Designing a minibinder against the MazF toxin

The target is MazF, the toxin component of a toxin-antitoxin addiction module from Tetragenococcus.

Target sequence: MNSKKSESYLPERQDIVWIDFDPSKGKEIQKRRPAVIVSSKKYSQLTGLTVVIPVTHATNNRFLNTDFLVPIQDGKVNGFANPLQIFSFDFKKRKIKKAGQVNDAAYAKIQQTLLFVVSSSNG

Starting binder sequence: GDFDIDDDDEFTSEELMLLFFGDDDPEYDSLEGIRLGVILQLIAVYKNDIKHAEKNLADSDDPELRKELIKLLKKALKQAQKEARELLKRQ

Backbone model:
Amino acid sequence: MNSKKSESYLPERQDIVWIDFDPSKGKEIQKRRPAVIVSSKKYSQLTGLTVVIPVTHATNNRFLNTDFLVPIQDGKVNGFANPLQIFSFDFKKRKIKKAGQVNDAAYAKIQQTLLFVVSSSNG
Amino acid sequence: GDFDIDDDDEFTSEELMLLFFGDDDPEYDSLEGIRLGVILQLIAVYKNDIKHAEKNLADSDDPELRKELIKLLKKALKQAQKEARELLKRQ
């Protein structure tokens, strides 16, 4: 097999990945979930970290009325990206694997939601 | 200088939990509460990422660029902490 191993994968913004979310307690062995990469490849190259937002099968009731959840359809990964939850992971330790890519329209909405939420803008 | 982040301005994990969940019965001001929650998560991300980058500084392929990134992260952290405090005052 050629050297296109997951160890050489650098997460790039807009990618959909599978990644291990550590359980918050030692009760769960590990929690592997899909996520959207929102940090750049350069950031990951420099730090060994990647900033992600989770993709869930989602309940429809909590945030759907606010339009914060972004539908994700990429054949193999279906659900909602939740820009209201942000994680930074050492992606090498968490066995990151690329699963696909968010389409341009959905990613733009993720970016707009992140900017809207984190901006202290006055108007 | 530009990177005078001291321990007095940093939030611990316990402080982050108190700032986000300190009122067990918060009246959701849905926009303001959502912004605060995300900013608190970003503070935790920035603190973790700064610590990680500083620990591995000498091992970087481009340590000067990593130093610049750390400077930007520290600025972002300080700004996020300031913003979180301002949002808490508006509660």
């Amino acid at each position: 097999m050629n050297s296109k191993k997951s160890e050489s994968y650098l997460p790039e913004r807009q990618d959909i990945v599978w990644i291990d979310f550590d359980p918050s307690k030692g009760k769960e062995i590990q929690k592997r979930r899909p996520a959207v990469i929102v940090s750049s490849k350069k950031y990951s190259q420099l730090t060994g970290l990647t900033v992600v937002i989770p993709v869930t099968h989602a309940t429809n009731n909590r945030f759907l009325n606010t339009d914060f959840l972004v539908p994700i359809q990429d054949g193999k990964v279906n659900g909602f990206a939740n820009p209201l939850q942000i994680f930074s992971f050492d992606f090498k330790k968490r066995k990151i694997k690329k699963a696909g890519q968010v389409n341009d329209a959905a990613y733009a909405k993720i970016q707009q939601t992140l900017l809207f939420v984190v901006s202290s803008s006055n108007g | 200088g530009d990177f005078d982040i001291d321990d007095d301005d940093e939030f611990t994990s316990e402080e982050l939990m108190l700032l986000f969940f300190g009122d067990d019965d918060p009246e959701y001001d849905s926009l303001e509460g959502i912004r605060l929650g995300v900013i608190l998560q970003l503070i935790a991300v920035y603190k973790n990422d700064i610590k990680h980058a500083e620990k591995n500084l000498a091992d970087s392929d481009d340590p000067e660029l990593r130093k610049e990134l750390i400077k930007l992260l520290k600025k972002a952290l300080k700004q996020a902490q300031k913003e979180a405090r301002e949002l808490l005052k508006r509660q």

Every structure and outcome here is computed, so each verdict reflects a prediction rather than a laboratory measurement.

What happens when the binder receives Leu16→Arg, Leu31→Met and Asn48→Phe together? Predicted affinity is far higher, and this mutant becomes the best design so far. In helix 2, Met31 keeps leucine's contact with target Phe116 and also reaches Phe68. Phe48 lies against target Leu49 and Ser88, where asparagine only grazed Ser88. In helix 1, Arg16 brushes target Phe87, and the binder settles differently. Fuller coverage of hydrophobic surface plausibly helps, though no single mutation can take the credit.

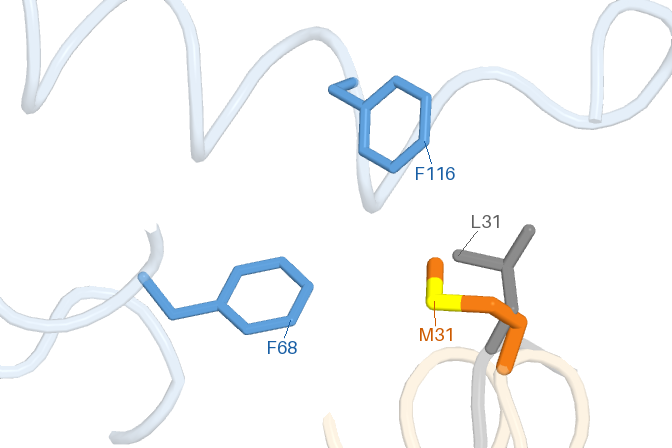
Leu31→Met beside target Phe68 and Phe116, with the old side chain gray, the new one orange and target residues blue. In every panel, a dashed line is a polar contact in that particular model; the text goes by what most predictions agree on, which may be fewer bonds.

How does the binder fare with Arg16→Leu in helix 1 plus the loop mutations Asp23→Gly and Asp25→Glu? It underperforms in silico, so all three are dropped. Position 16 loses its light touch on target Phe87, while neither loop position has a lasting contact before or after. The binder moves, and its Glu83 gains a hydrogen bond to target Ser120. These contacts do not clearly explain the decline.

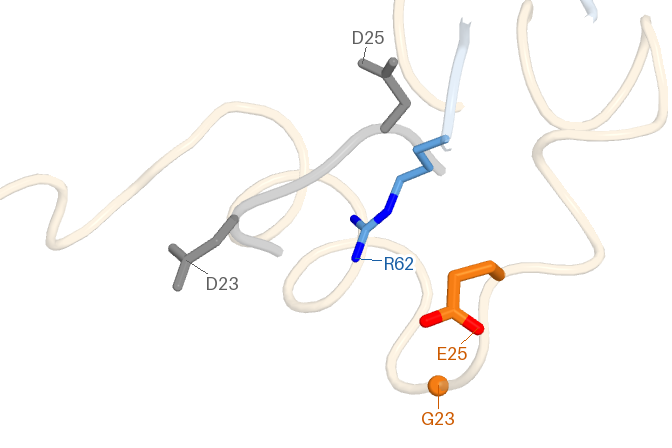
Asp25→Glu and Asp23→Gly near target Arg62, with the old binder laid onto the new pose.

What does Leu65→Glu do in helix 3? This mutant outperforms the best design so far in silico and replaces it. Leucine rested against target Leu46. Glutamate keeps that contact and adds a salt bridge to target Lys42, probably because it offers both a short hydrocarbon stem and a negative tip. As the binder adjusts, its Leu73 meets target Tyr43 and its His52 leaves target Asp90.

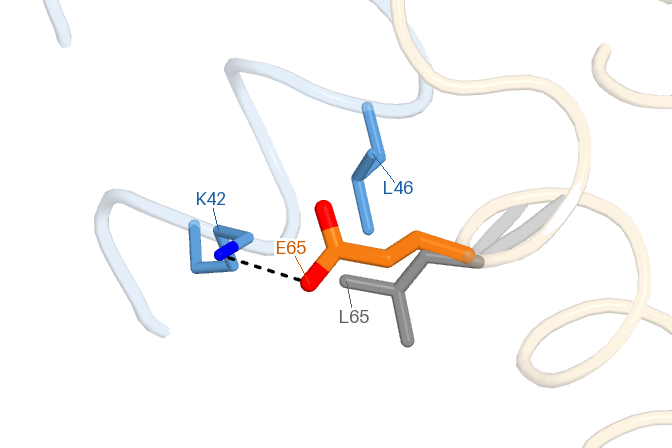
Leu65→Glu with target Lys42 and Leu46.

Does Asp62→Ile, in the binder loop before helix 3, make a difference? Predicted affinity is about the same, and the mutation is not kept. Aspartate skimmed target Gln45 and Leu46, whereas isoleucine sits firmly against Leu46. The binder also shifts, separating its Tyr28 from target Phe63, so one hydrophobic contact may simply be traded for another.

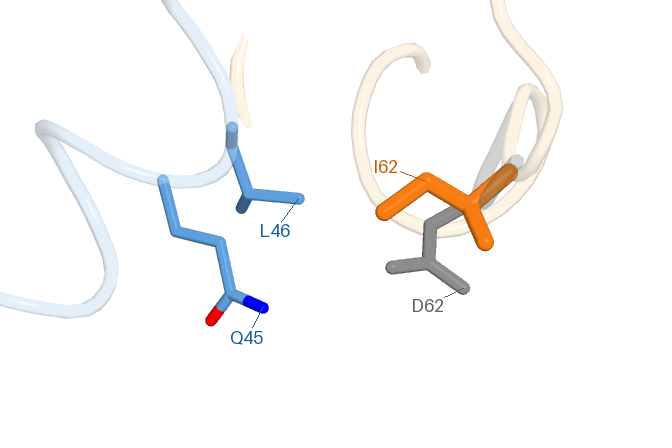
Asp62→Ile with target Gln45 and Leu46.

What about Glu10→Phe, just ahead of the binder's first helix? The mutant performs much like the best design so far in silico, and Glu10 stays. Glutamate lay against target Ser24, but the ring finds no regular partner in the adjusted complex. That peripheral contact appears dispensable.

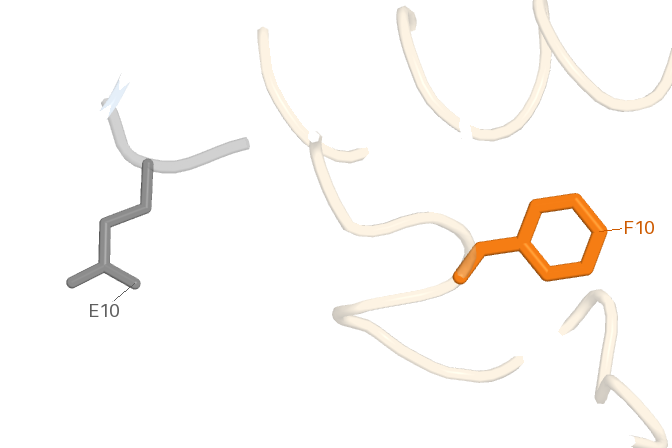
Glu10→Phe, with the old binder laid onto the new pose and no target residue close enough to draw.

How does the binder respond to Tyr28→Asn, in the loop before helix 2? There is little change in predicted affinity, so tyrosine is retained. Its ring touched target Phe63, which the smaller asparagine does not. However, the binder repositions so that its Met17 meets Phe63 and its Phe21 backbone hydrogen-bonds to target Arg62, which may compensate.

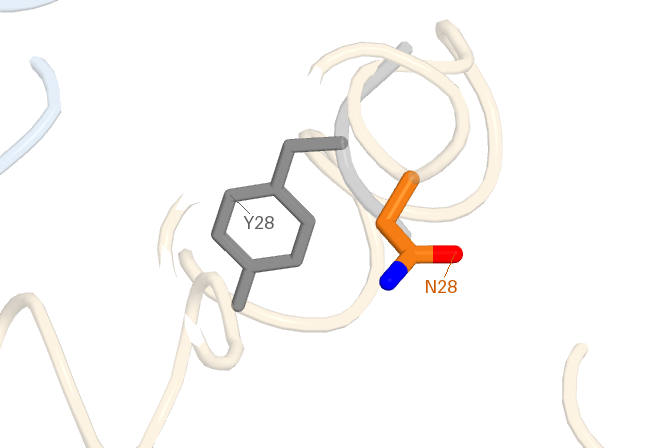
Tyr28→Asn, with the old binder laid onto the new pose and no target residue near enough to show.

What comes of combining Leu18→Phe, Leu42→Arg and Leu69→His, one in each binder helix? The mutant underperforms badly in silico and is discarded. Leu18 contacted target Phe87, Leu42 nestled against target Ile86 and Val118, and Leu69 covered target Tyr43 and Leu46. The new complex is too uncertain for its contacts to be read. Placing charged or polar groups against greasy surfaces is a likely cost, but the blame cannot be divided among the three.

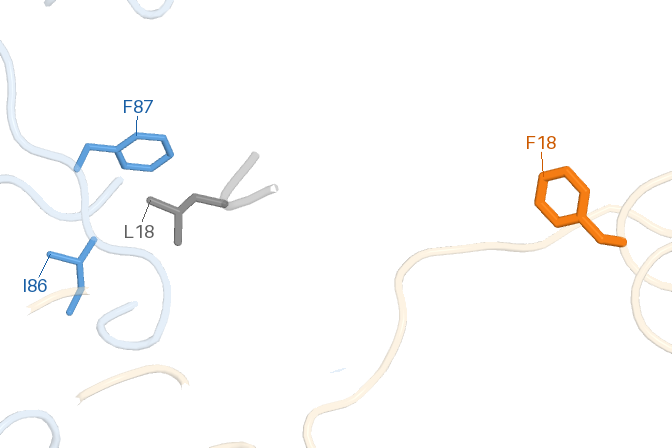
Leu18→Phe near target Ile86 and Phe87, with the mutant laid onto the earlier design's pose.

Where do Val38→Ser, His52→Gln and Ala53→Gln, all in helix 2, take the design? Predicted affinity is much lower, and none is carried forward. Val38 sat against target Leu84 and Val117. His52 touched target Leu49 and hydrogen-bonded to the backbone of target Thr47, a residue Ala53 only grazed. The mutant has no reliable modelled placement. Serine probably suits valine's hydrophobic site poorly, although either glutamine could also contribute.

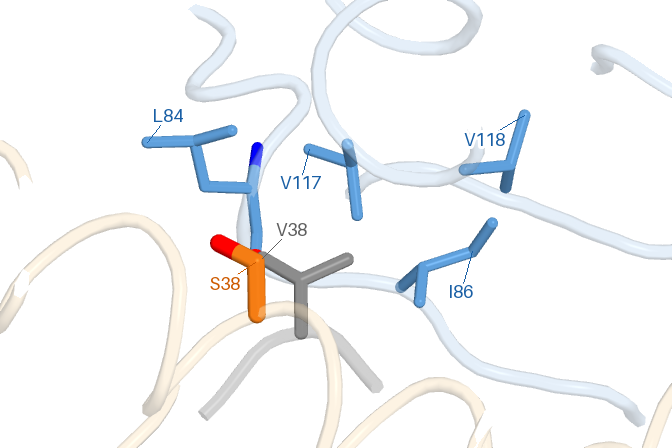
Val38→Ser with target Leu84, Ile86, Val117 and Val118.

What is the effect of Asp25→Ala alone, in the loop between the binder's first two helices? Predicted affinity is lower, so aspartate stays. Both side chains make only glancing contact with target Arg62, but elsewhere binder Ile34 loses target Phe63 and binder Arg35 loses target Val117. The aspartate may help by shaping the loop or by placing negative charge near Arg62. Charge may not be the whole story, since the earlier mutant carrying Glu25 among other mutations also underperforms.

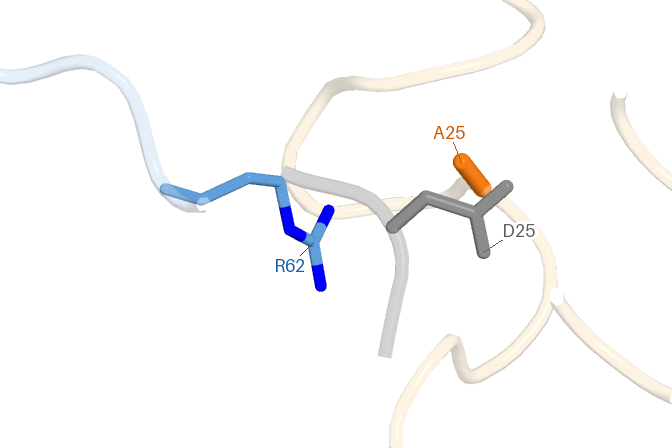
Asp25→Ala beside target Arg62.

What does Leu69→Glu do to helix 3? In silico it falls far behind the best design so far and is set aside. Leucine covered target Tyr43 and Leu46, and with glutamate no trustworthy complex emerges. Burying a carboxylate there is probably costly, whereas Glu65, one turn away, has a lysine to pair with. This single mutation suggests that position 69 needs a hydrophobic side chain, which also fits the earlier mutant containing His69.

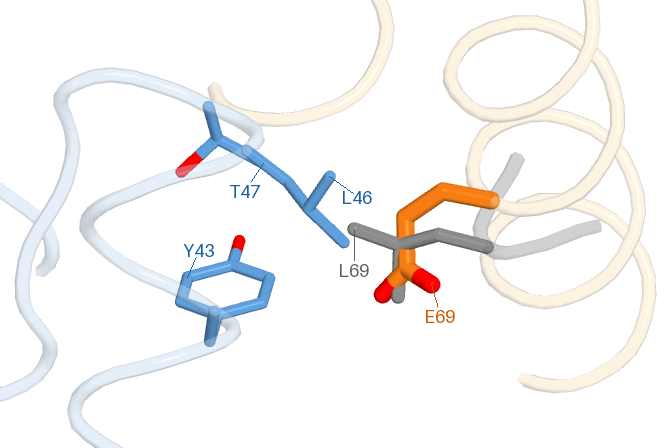
Leu69→Glu with target Tyr43, Leu46 and Thr47.

How do Phe21→Thr in helix 1 and Val45→Tyr and Asp49→Phe in helix 2 work out together? The mutant underperforms by a wide margin in silico, and the binder keeps its previous residues. Phe21 lightly touched target Leu84 and Gln85, and Val45 rested on target Ser88. Asp49 hydrogen-bonded to target Tyr43 and Ser88 while contacting target Leu49. The mutant's position on the target is uncertain, but phenylalanine cannot make those hydrogen bonds, and two large rings a turn apart may crowd the site. The individual effects remain unresolved.

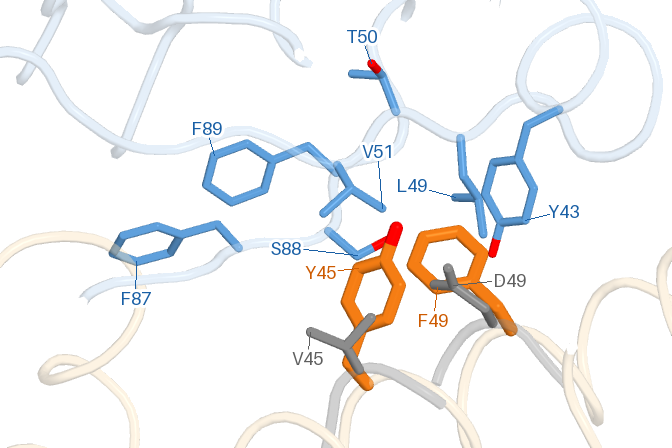
Asp49→Phe and Val45→Tyr near target Tyr43, Leu49, Phe87 and Ser88, with the mutant laid onto the earlier design's pose.

What follows from Arg66→Leu in helix 3? Predicted affinity is higher, making this the best design so far. Arginine hydrogen-bonded to the backbone of target Leu46, while leucine makes a nonpolar contact with the same residue. The binder reseats, bringing its Glu83 against target Ser120. Covering Leu46 is apparently worth more than a hydrogen bond from a long, flexible side chain.

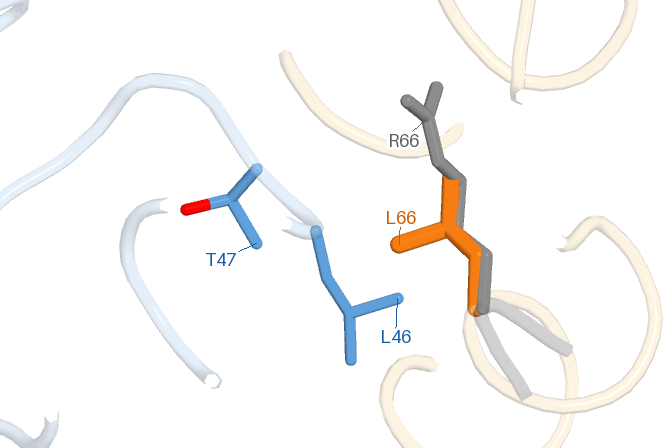
Arg66→Leu with target Leu46 and Thr47.

Does the binder loop mutation Glu27→Thr matter? The mutant is roughly level in silico and is not adopted. Neither residue makes a persistent contact with the target, which fits the neutral result even though the binder's placement changes.

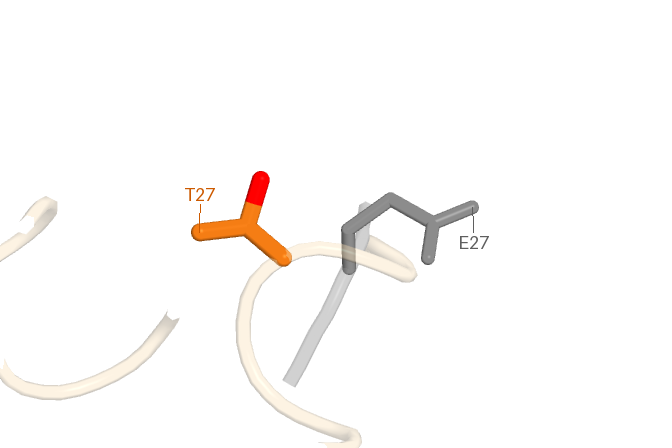
Glu27→Thr, with no target residue close enough to draw.

What if the binder takes Asp9→Ser and Tyr28→Gly in its loops, along with Lys82→Val in helix 3? Predicted affinity hardly moves, and the best design so far stands. Position 9 loses a backbone hydrogen bond to target Ser24, position 28 loses a faint contact with target Arg62, and position 82 engages nothing either way. Binder Glu83 also leaves target Ser120. In possible compensation, binder Glu10 forms a salt bridge with target Arg94 and binder Phe21 meets target Phe63.

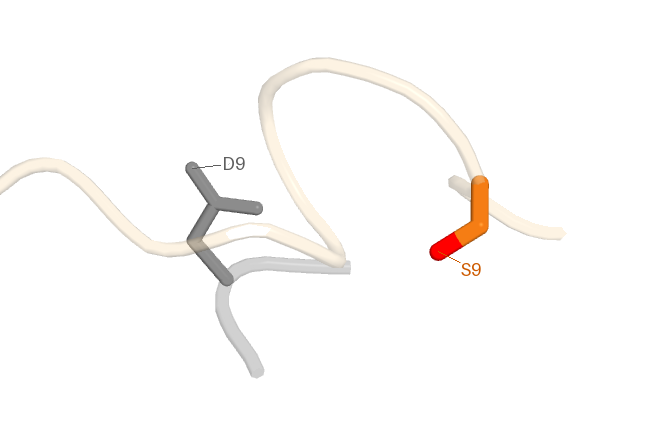
Asp9→Ser, with the old binder laid onto the new pose and no target residue within drawing range.

How does Asp23→Glu, in the loop after helix 1, compare? It makes no real difference in silico, so Asp23 remains. Aspartate brushed target Asn60 and Arg62, and glutamate brushes only Arg62. With the charge preserved and the contacts so light, the extra length seems unimportant.

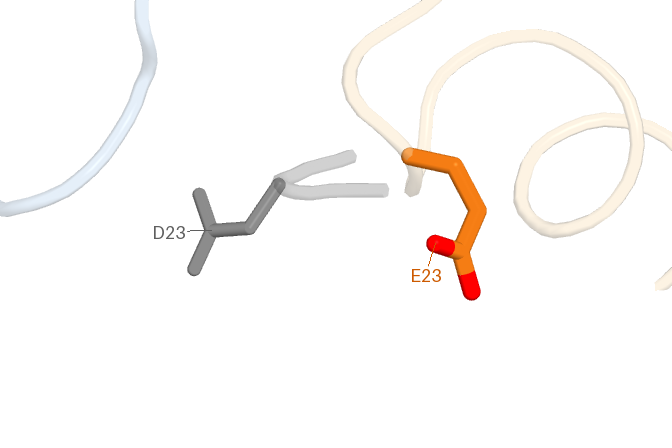
Asp23→Glu, with the old binder laid onto the new pose and no nearby target residue to show.

What results from Phe11→Tyr in helix 1, Asp29→Phe in a loop and Arg35→Asn in helix 2? Predicted affinity is essentially unchanged, and these mutations are left out. Position 11 loses target Phe87 and Phe89. Position 29 swaps a salt bridge with target Arg62 for a light touch on Phe63, and position 35 trades a hydrogen bond to the target's Ser119 backbone for contact with Val117. As the binder moves, its Ile34 and Glu83 lose contacts, but its Arg16 and Met17 settle against target Phe87 and Phe63, respectively. Gains and losses may cancel.

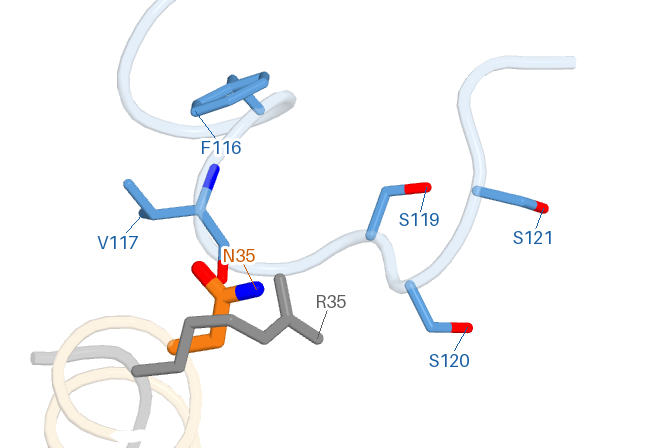
Arg35→Asn with target Phe116, Val117, Ser119, Ser120 and Ser121.

The best design overall carries Leu16→Arg, Leu31→Met, Asn48→Phe, Leu65→Glu and Arg66→Leu. It has a confidently modelled interface and far higher predicted affinity than the starting binder.

Final binder sequence: GDFDIDDDDEFTSEERMLLFFGDDDPEYDSMEGIRLGVILQLIAVYKFDIKHAEKNLADSDDPEELKELIKLLKKALKQAQKEARELLKRQ

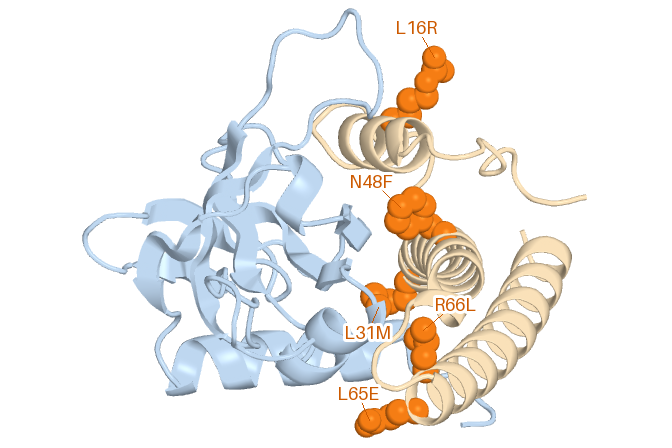
The whole final complex, with the target pale blue, the binder pale orange and side chains that differ from the start as orange spheres.

For this target, the predictions favor a binder whose helix 2 presents a long, mostly hydrophobic face. Met31 and Ile34 cover target Phe63, Phe68, Leu84 and Phe116, while Val38 and Leu42 meet target Leu84, Ile86, Val117 and Val118. Compact Val45 sits over target residues 86 to 88, and Phe48 covers target Leu49. Polar side chains belong where they have partners: Gln41 with the target backbone at Leu84 and Ile86, Asp49 with target Tyr43 and Ser88, and His52 with the target backbone at Thr47. Support for these choices comes from modelled contacts and combined mutations.

The clearest evidence concerns helix 3, where the predictions favor leucines at binder positions 66 and 69 against target Leu46, and glutamate at 65 beside target Lys42. Most loop positions tested are tolerant, although Asp25 is worth keeping. The predictions disfavor an acidic side chain at 69 and, less certainly, polar or charged residues at 38 and 42 or bulky rings at 45 and 49.